Side-chain changes in a nanobody modelled against CheA

The target was the CheW-like domain of the chemotaxis protein CheA from Rhizobium meliloti.

Target sequence: VLDGMVVTVANQTLVVPLTAIVETLQPEASAIHSFGSSQRLISIRDSFCPLVDVGRILNFRGAQANPVEGVALLVESEGGGQRALMVDAIQGQRQVVIKSLEANYTHVPGIAAATILGDGRVALILDVDAIVAASRG

Starting nanobody, numbered sequentially rather than by an antibody scheme: DVQLVESGGGLVQPGGSLRLSCVASGFPVDVFRMGWVRQAPGKGLEWVSEINIKGNTYYADSVKGRFAISRDNAKNTLYLQMNRLKPEDTAVYYCARGEYRRGDFKYAGQGTQVTVSS

Folding the sequences together gives this model.
Amino acid sequence: VLDGMVVTVANQTLVVPLTAIVETLQPEASAIHSFGSSQRLISIRDSFCPLVDVGRILNFRGAQANPVEGVALLVESEGGGQRALMVDAIQGQRQVVIKSLEANYTHVPGIAAATILGDGRVALILDVDAIVAASRG
Amino acid sequence: DVQLVESGGGLVQPGGSLRLSCVASGFPVDVFRMGWVRQAPGKGLEWVSEINIKGNTYYADSVKGRFAISRDNAKNTLYLQMNRLKPEDTAVYYCARGEYRRGDFKYAGQGTQVTVSS
């Protein structure tokens, strides 16, 4: 059983483990800073936090997402680094049962497991540490 | 559009109870930190209570043990149960959505008046 935040990324339903989430942020354009060719940061009080485009990392879309059109989840990886995960929308919190779908599941980088939500939808449980590792440039 | 609508205020005698409600629109109530602040006549805003996305609750010392914050995700509503009310609890109470840290709120509603008087 896992407490998770159910989110939408490029019309896919994902679950982000609640234990990994520090805070939910509504990005404002004035807080977004671009650096170099493709690196984006969000300012949070007195510091900067890398923005991580989940949809691009998981190859759900090719174009960069616009952070102010969605929501950011401030997460903390096992290594202690904070990242702001860009998602398109947040649906709410759910308790989910982690299921091994080995017959229909191949290893997908960034995905830890799958679940079936109460409404019958299949959702993929995000591997936050893997997503953060994949975002290093 | 994000909206917060408070209700449940009124006139109550010392020692009485009230439950304030805050109906949220534009976002699910359990995905952001939510809280209550109040403003007594002629005074500044005072943080009262909050509930974070994980469900942990926090209270100002002046209300600890008397007030209880909760949420009902099905109704998309935040509550503040206020017991053993005192005259110093008289204030306009505002529901608010948090952003970055405990006590740092945006998107306050219009408020609901609580008056504790004989």
């Amino acid at each position: 059983v896992l407490d998770g935040m159910v989110v939408t990324v490029a019309n896919q339903t994902l679950v982000v483990p609640l234990t990994a989430i520090v805070e939910t942020l509504q990005p404002e354009a004035s807080a977004i800073h671009s650096f170099g060719s493709s690196q984006r940061l969000i300012s949070i009080r007195d510091s900067f936090c890398p923005l991580v485009d989940v949809g691009r990392i998981l190859n759900f879309r090719g174009a960069q997402a616009n952070p102010v059109e969605g929501v950011a989840l401030l997460v903390e990886s096992e290594g202690g680094g904070q990242r702001a995960l860009m998602v398109d929308a947040i649906q709410g919190q759910r308790q989910v049962v982690i299921k091994s779908l080995e017959a229909n599941y191949t290893h997908v980088p960034g995905i830890a497991a799958a679940t079936i939500l109460g409404d019958g939808r299949v959702a993929l449980i995000l591997d936050v540490d893997a997503i953060v590792a994949a975002s290093r440039g | 559009d994000v909206q917060l609508v408070e209700s449940g205020g009124g006139l109550v005698q010392p020692g009485g109870s009230l439950r304030l409600s805050c109906v949220a629109s534009g976002f699910p109530v359990d995905v952001f930190r939510m809280g209550w602040v109040r403003q007594a006549p002629g005074k500044g805003l005072e943080w009262v209570s909050e509930i974070n996305i994980k469900g942990n609750t926090y209270y100002a010392d002046s209300v600890k043990g008397r007030f209880a914050i909760s949420r009902d995700n099905a109704k998309n509503t935040l509550y503040l149960q206020m017991n053993r009310l005192k005259p110093e609890d008289t204030a306009v109470y505002y529901c608010a959505r948090g952003e970055y840290r405990r006590g740092d709120f945006k998107y306050a509603g219009q408020g609901t008046q609580v008056t504790v008087s004989s």

All structures and binding effects described here were predicted by computation, and none was measured.

Round 1 made the changes Phe32Thr/Arg101Tyr in the nanobody, and computed binding went down. Phe32 had rested against the target's Thr24 and Leu25, while Arg101 had lain against the target's Arg45, bringing positive charges together. The variant could not be placed reliably, so its contacts offered no explanation, and the starting design was kept.

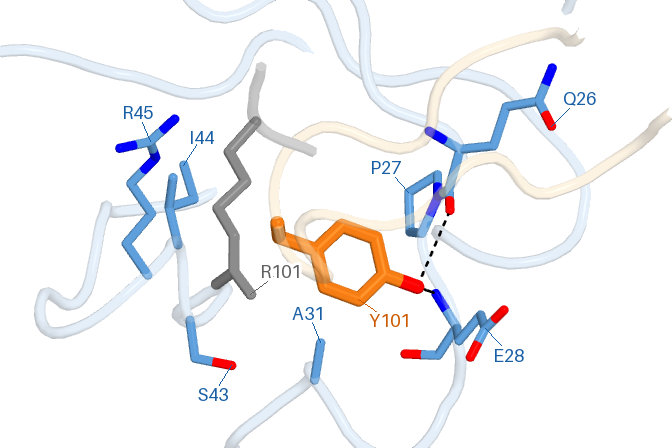
Arg101Tyr near target Ser43, Ile44 and Arg45, with the earlier binder overlaid on the new pose, the old side chain in gray, the new one in orange and target residues in blue. These views use one predicted model apiece and draw its polar contacts as dashes; the discussion ignores those that don't recur across predictions.

In round 2, Ile53Asn/Glu99Ser was strongly disfavored by the calculation. Ile53 had sat against the target's Leu18 and Ile21, with its backbone hydrogen-bonded to Gln93, whereas Glu99 had only grazed the target. No dependable binding geometry emerged. Putting a polar amide on a hydrophobic patch seemed the likelier cause, although the changes were not separated.

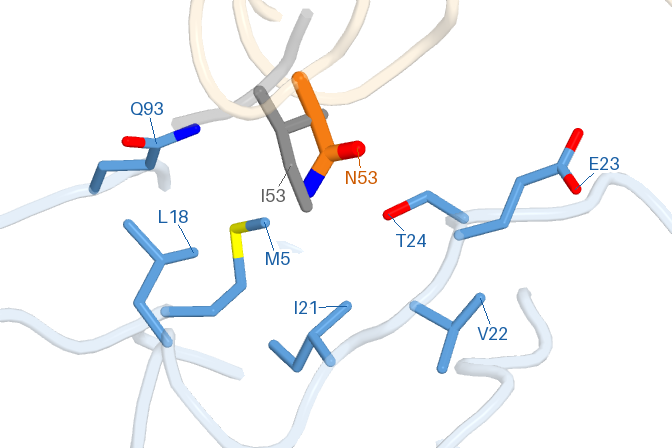
Ile53Asn among target residues including Met5, Leu18, Ile21 and Gln93.

Round 3 tried Phe32Thr/Arg101Gln, which was expected to reduce affinity. The binder shifted, and Thr32 hydrogen-bonded to the target's Glu23. Gln101 met the target's Ile42 and Ile44 and bonded to the backbone at Ser43 and Arg45. However, the ring contacts at position 32 were gone, and the binder's Val31 lost touch with target Gly92. Since both designs containing Thr32 fared worse, the missing ring may have cost more than new hydrogen bonds could repay.

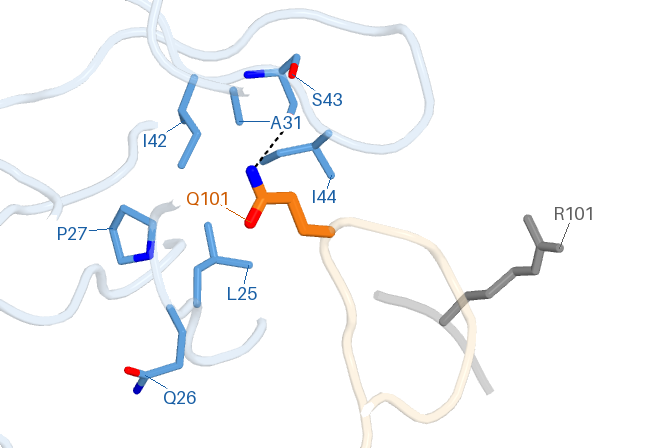
Arg101Gln beside target Ile42, Ser43 and Ile44, with the earlier binder overlaid on the new pose.

Phe32Tyr alone, in round 4, left computed binding about the same. The ring stayed on the target's Thr24 but no longer lay against Leu25. The binder's Glu99 gained a hydrogen bond to the backbone of target Gln26, while Val31 lost its contact with target Gly92. Position 32 appeared to accept either aromatic ring, and the starting sequence remained the best design so far.

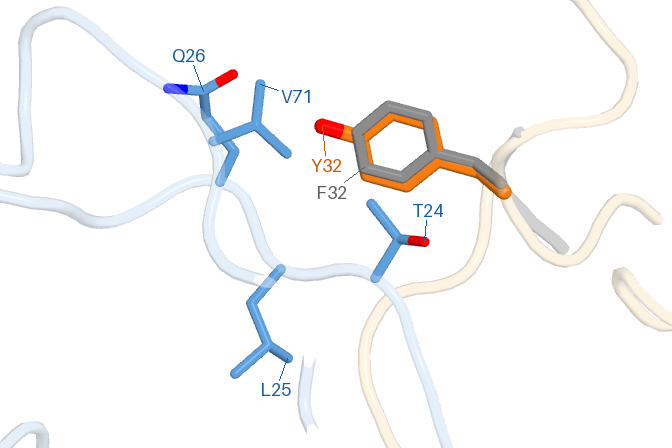
Phe32Tyr with target Thr24, Leu25, Gln26 and Val71.

Round 5 combined Asp30Asn/Ile53Tyr/Arg101Ile, and computed binding fell sharply. Asp30 and Ile53 had both hydrogen-bonded through their backbones to the target's Gln93, but the variant had no trustworthy placement to compare. Tyrosine may have been too bulky for the spot beside target Leu18 and Ile21, though any of the three changes could have contributed.

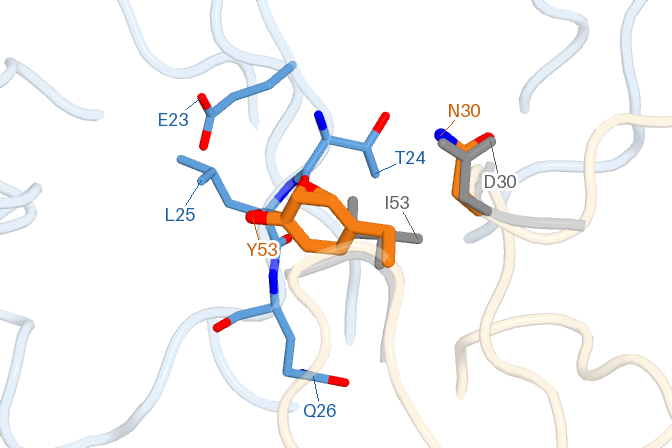
Ile53Tyr and Asp30Asn with target Glu23 through Gln26, the earlier binder superimposed on the new pose.

The calculation slightly favored Phe32Tyr/Glu99Gln/Arg101Tyr in round 6. Tyr32 kept a ring on the target's Thr24. Where Glu99 had made only glancing contact, Gln99 hydrogen-bonded to the backbone of target Gln26, and the binder's Arg97 gained a bond to that same residue. Tyr101 lay against target Arg45 without a like charge. Relief of repulsion and the added bonds were plausible reasons for the gain, but no single change could be credited. This became the best design so far.

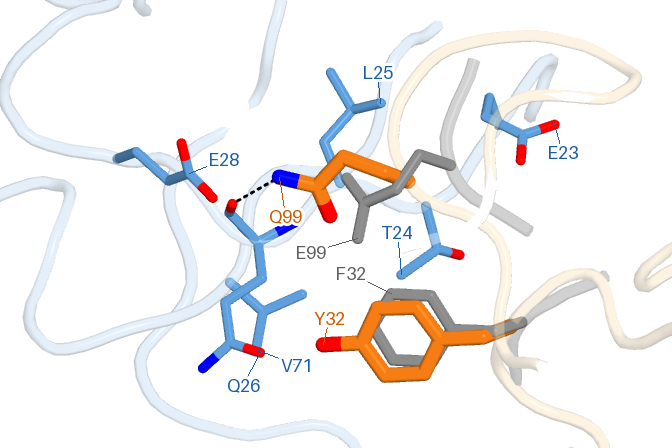
Phe32Tyr and Glu99Gln near target Thr24, Leu25, Gln26 and Glu28.

Round 7 applied Tyr32Phe/Gln99Glu/Tyr101Gly to that design, with essentially no effect on predicted affinity. Phe32 still met the target's Thr24, Glu99 kept the bond to the Gln26 backbone, and Gly101 gave up most of the contact with Arg45. The binder's Tyr100 traded target Leu25 for Glu23, Arg45 and Leu74, while Ile53 lost target Leu18 and Arg97 lost its bond. This variant differed from the start only by Arg101Gly, which suggested that removing the arginine mattered more than supplying a tyrosine. It was not carried forward.

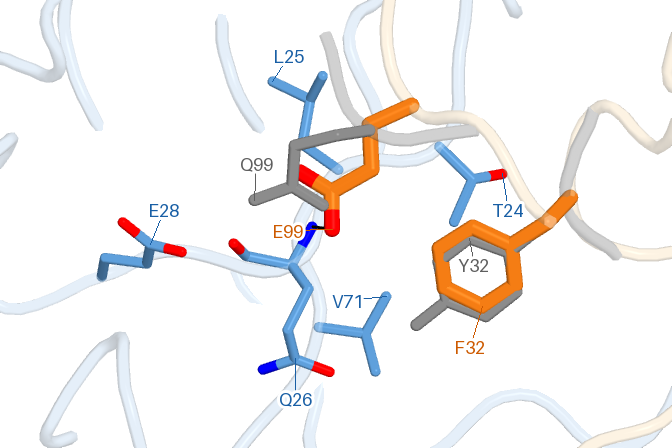
Gln99Glu and Tyr32Phe alongside target Thr24, Leu25, Gln26 and Glu28.

With Gln99Lys in round 8, computed binding hardly moved. Lysine lost the hydrogen bond to the target's Gln26 backbone and only brushed the acidic Glu23 and Glu28, forming no salt bridge. The binder's Arg97 also lost its bond to target Gln26. The contacts did not explain why these losses cost so little. The round 6 design was retained.

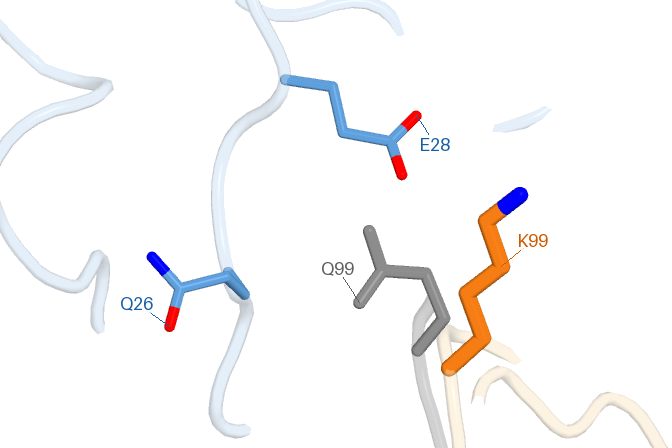
Gln99Lys with target Gln26 and Glu28.

Round 9 introduced Asp30Glu/Tyr101Gly, a pair expected to enhance affinity slightly. Glu30 kept the aspartate's contacts with the target's Gln93 and added a hydrogen bond to that residue's backbone, presumably helped by its longer reach. Gly101 scarcely met target Arg45, and the bond between binder Arg97 and target Gln26 was lost. The new bond at position 30 was a reasonable explanation, though Asp30Glu was never tried alone. Both changes were carried forward.

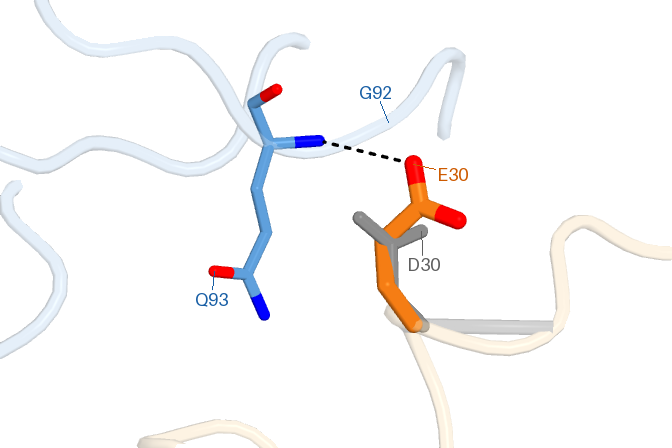
Asp30Glu next to target Gly92 and Gln93.

In round 10, the single change Tyr100Met raised computed binding. Tyrosine had lain across the target's Leu25, Ile44 and Arg45, whereas methionine settled against Ile42. Next door, the binder's Gln99 gained a backbone-to-backbone hydrogen bond with target Gln26. A flexible, unbranched hydrophobic side chain probably fitted this nonpolar spot better than a rigid ring, and may have let the two backbones pair. The variant became the best design so far.

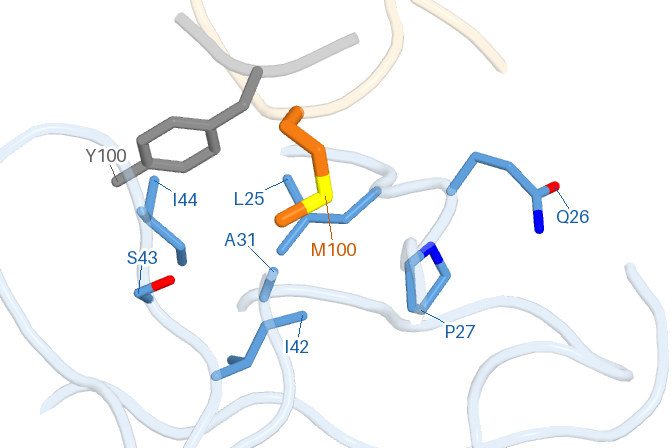
Tyr100Met near target Leu25, Ile42 and Ile44, with the earlier binder overlaid on the new pose.

Gln99Glu, in round 11, was disfavored by the calculation. Glutamate still bonded to the backbone of the target's Gln26, but the pairing between backbones was gone. Met100 also came away from target Ile42, Ile53 from target Met5, and Glu30 lost its bond to the backbone of target Gln93. A negative charge near the target's Glu23 and Glu28 might have unsettled the fit. Since glutamate had been tolerated in round 7, any such penalty seemed to depend on the surrounding residues. Gln99 stayed.

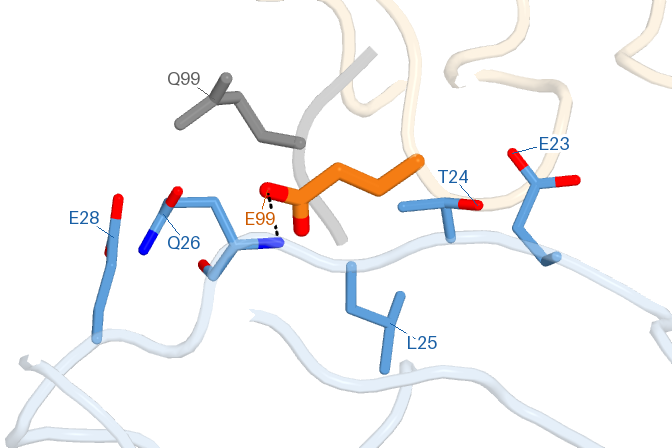
Gln99Glu with target Glu23 through Gln26 and Glu28.

Round 12 tested Val31Phe/Met100Lys, and predicted affinity dropped steeply. Val31 had nestled among the target's Met5, Ile90 and Gly92, with its backbone bonded to Thr24, and Met100 had rested on target Ile42. The calculation found no convincing way to seat the variant. Crowding by the larger ring, a charge on a nonpolar surface, or both could have been responsible.

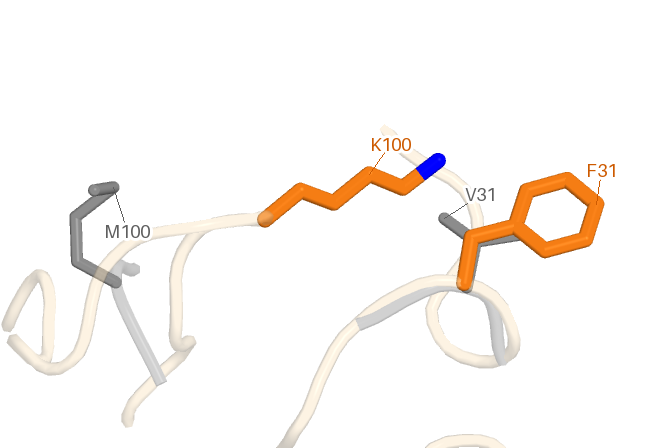
Val31Phe and Met100Lys, with the earlier binder superimposed on the new pose and no target residue near enough to draw.

The changes in round 13, Lys54Ser/Met100Val/Arg102Glu, were expected to reduce affinity greatly. Lys54 had lain along the target's Leu18 and hydrogen-bonded to the Ile21 backbone, while Arg102 had only skimmed target Arg45. The modelled complex was too uncertain to interpret. Serine and valine may have been too short to keep the contacts of Lys54 and Met100, but their effects could not be told apart from the charge reversal at position 102.

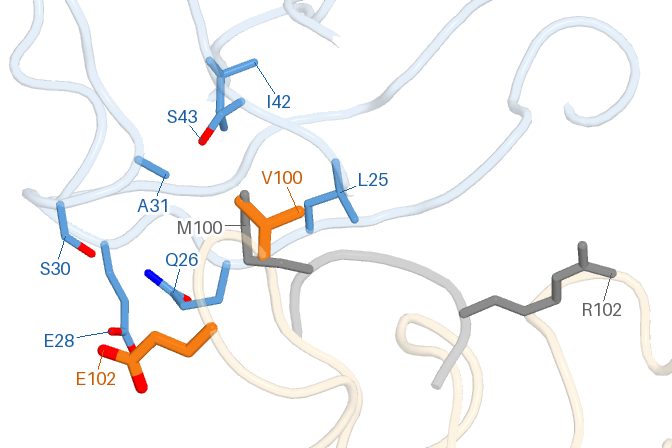
Met100Val and Arg102Glu near target Leu25, Glu28, Ile42 and Ser43.

Round 14 brought in Gly101Trp/Arg102Asp, and computed binding went down. Both positions had previously made little contact. Trp101 now lay against the target's Ile44 and Arg45, and Asp102 touched Arg45 without forming a salt bridge. The binder's Gln99 gained hydrogen bonds to target Gln26 and Glu28, while Ile53 lost target Met5. That loss may have mattered, but the contacts did not clearly account for the result, and the changes were dropped.

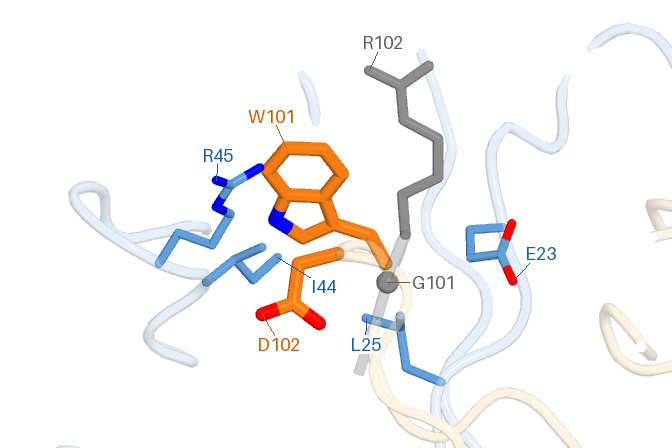
Gly101Trp and Arg102Asp with target Glu23, Leu25, Ile44 and Arg45.

The best design overall came from round 10. It carried Asp30Glu/Phe32Tyr/Glu99Gln/Tyr100Met/Arg101Gly and was strongly favored over the start by the calculation, with an interface predicted at moderate confidence.

Final sequence: DVQLVESGGGLVQPGGSLRLSCVASGFPVEVYRMGWVRQAPGKGLEWVSEINIKGNTYYADSVKGRFAISRDNAKNTLYLQMNRLKPEDTAVYYCARGQMGRGDFKYAGQGTQVTVSS

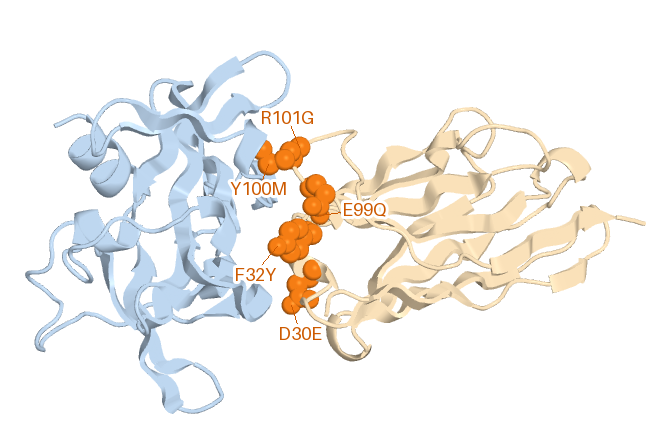
The whole final complex, with the target in pale blue, the binder in pale orange and side chains that differ from the start as orange spheres.

The predictions favored a binder that combined hydrophobic contacts with hydrogen bonds involving the backbone. Val31 sat against the target's Met5, Ile90 and Gly92, Ile53 against its Met5, Leu18 and Ile21, and the long Lys54 side chain reached Leu18 and the Ile21 backbone. Glu30 held target Gln93, an aromatic ring at position 32 covered target Thr24, and Arg33, which was never varied, formed a salt bridge with target Glu23. The clearest single preferences were for flexible methionine over tyrosine at position 100, against target Ile42, and, alongside that methionine, for glutamine over glutamate at 99. Glycine sufficed at 101 and kept a positive charge away from target Arg45.

The predictions disfavored designs with threonine at 32, a polar or aromatic residue at 53, a large ring at 31, serine at 54, lysine or valine at 100, or an acid at 102. Each of these appeared only with other changes, so the individual cautions remained tentative. Adding contacts around target Ile44 and Arg45 was not by itself enough to raise computed binding.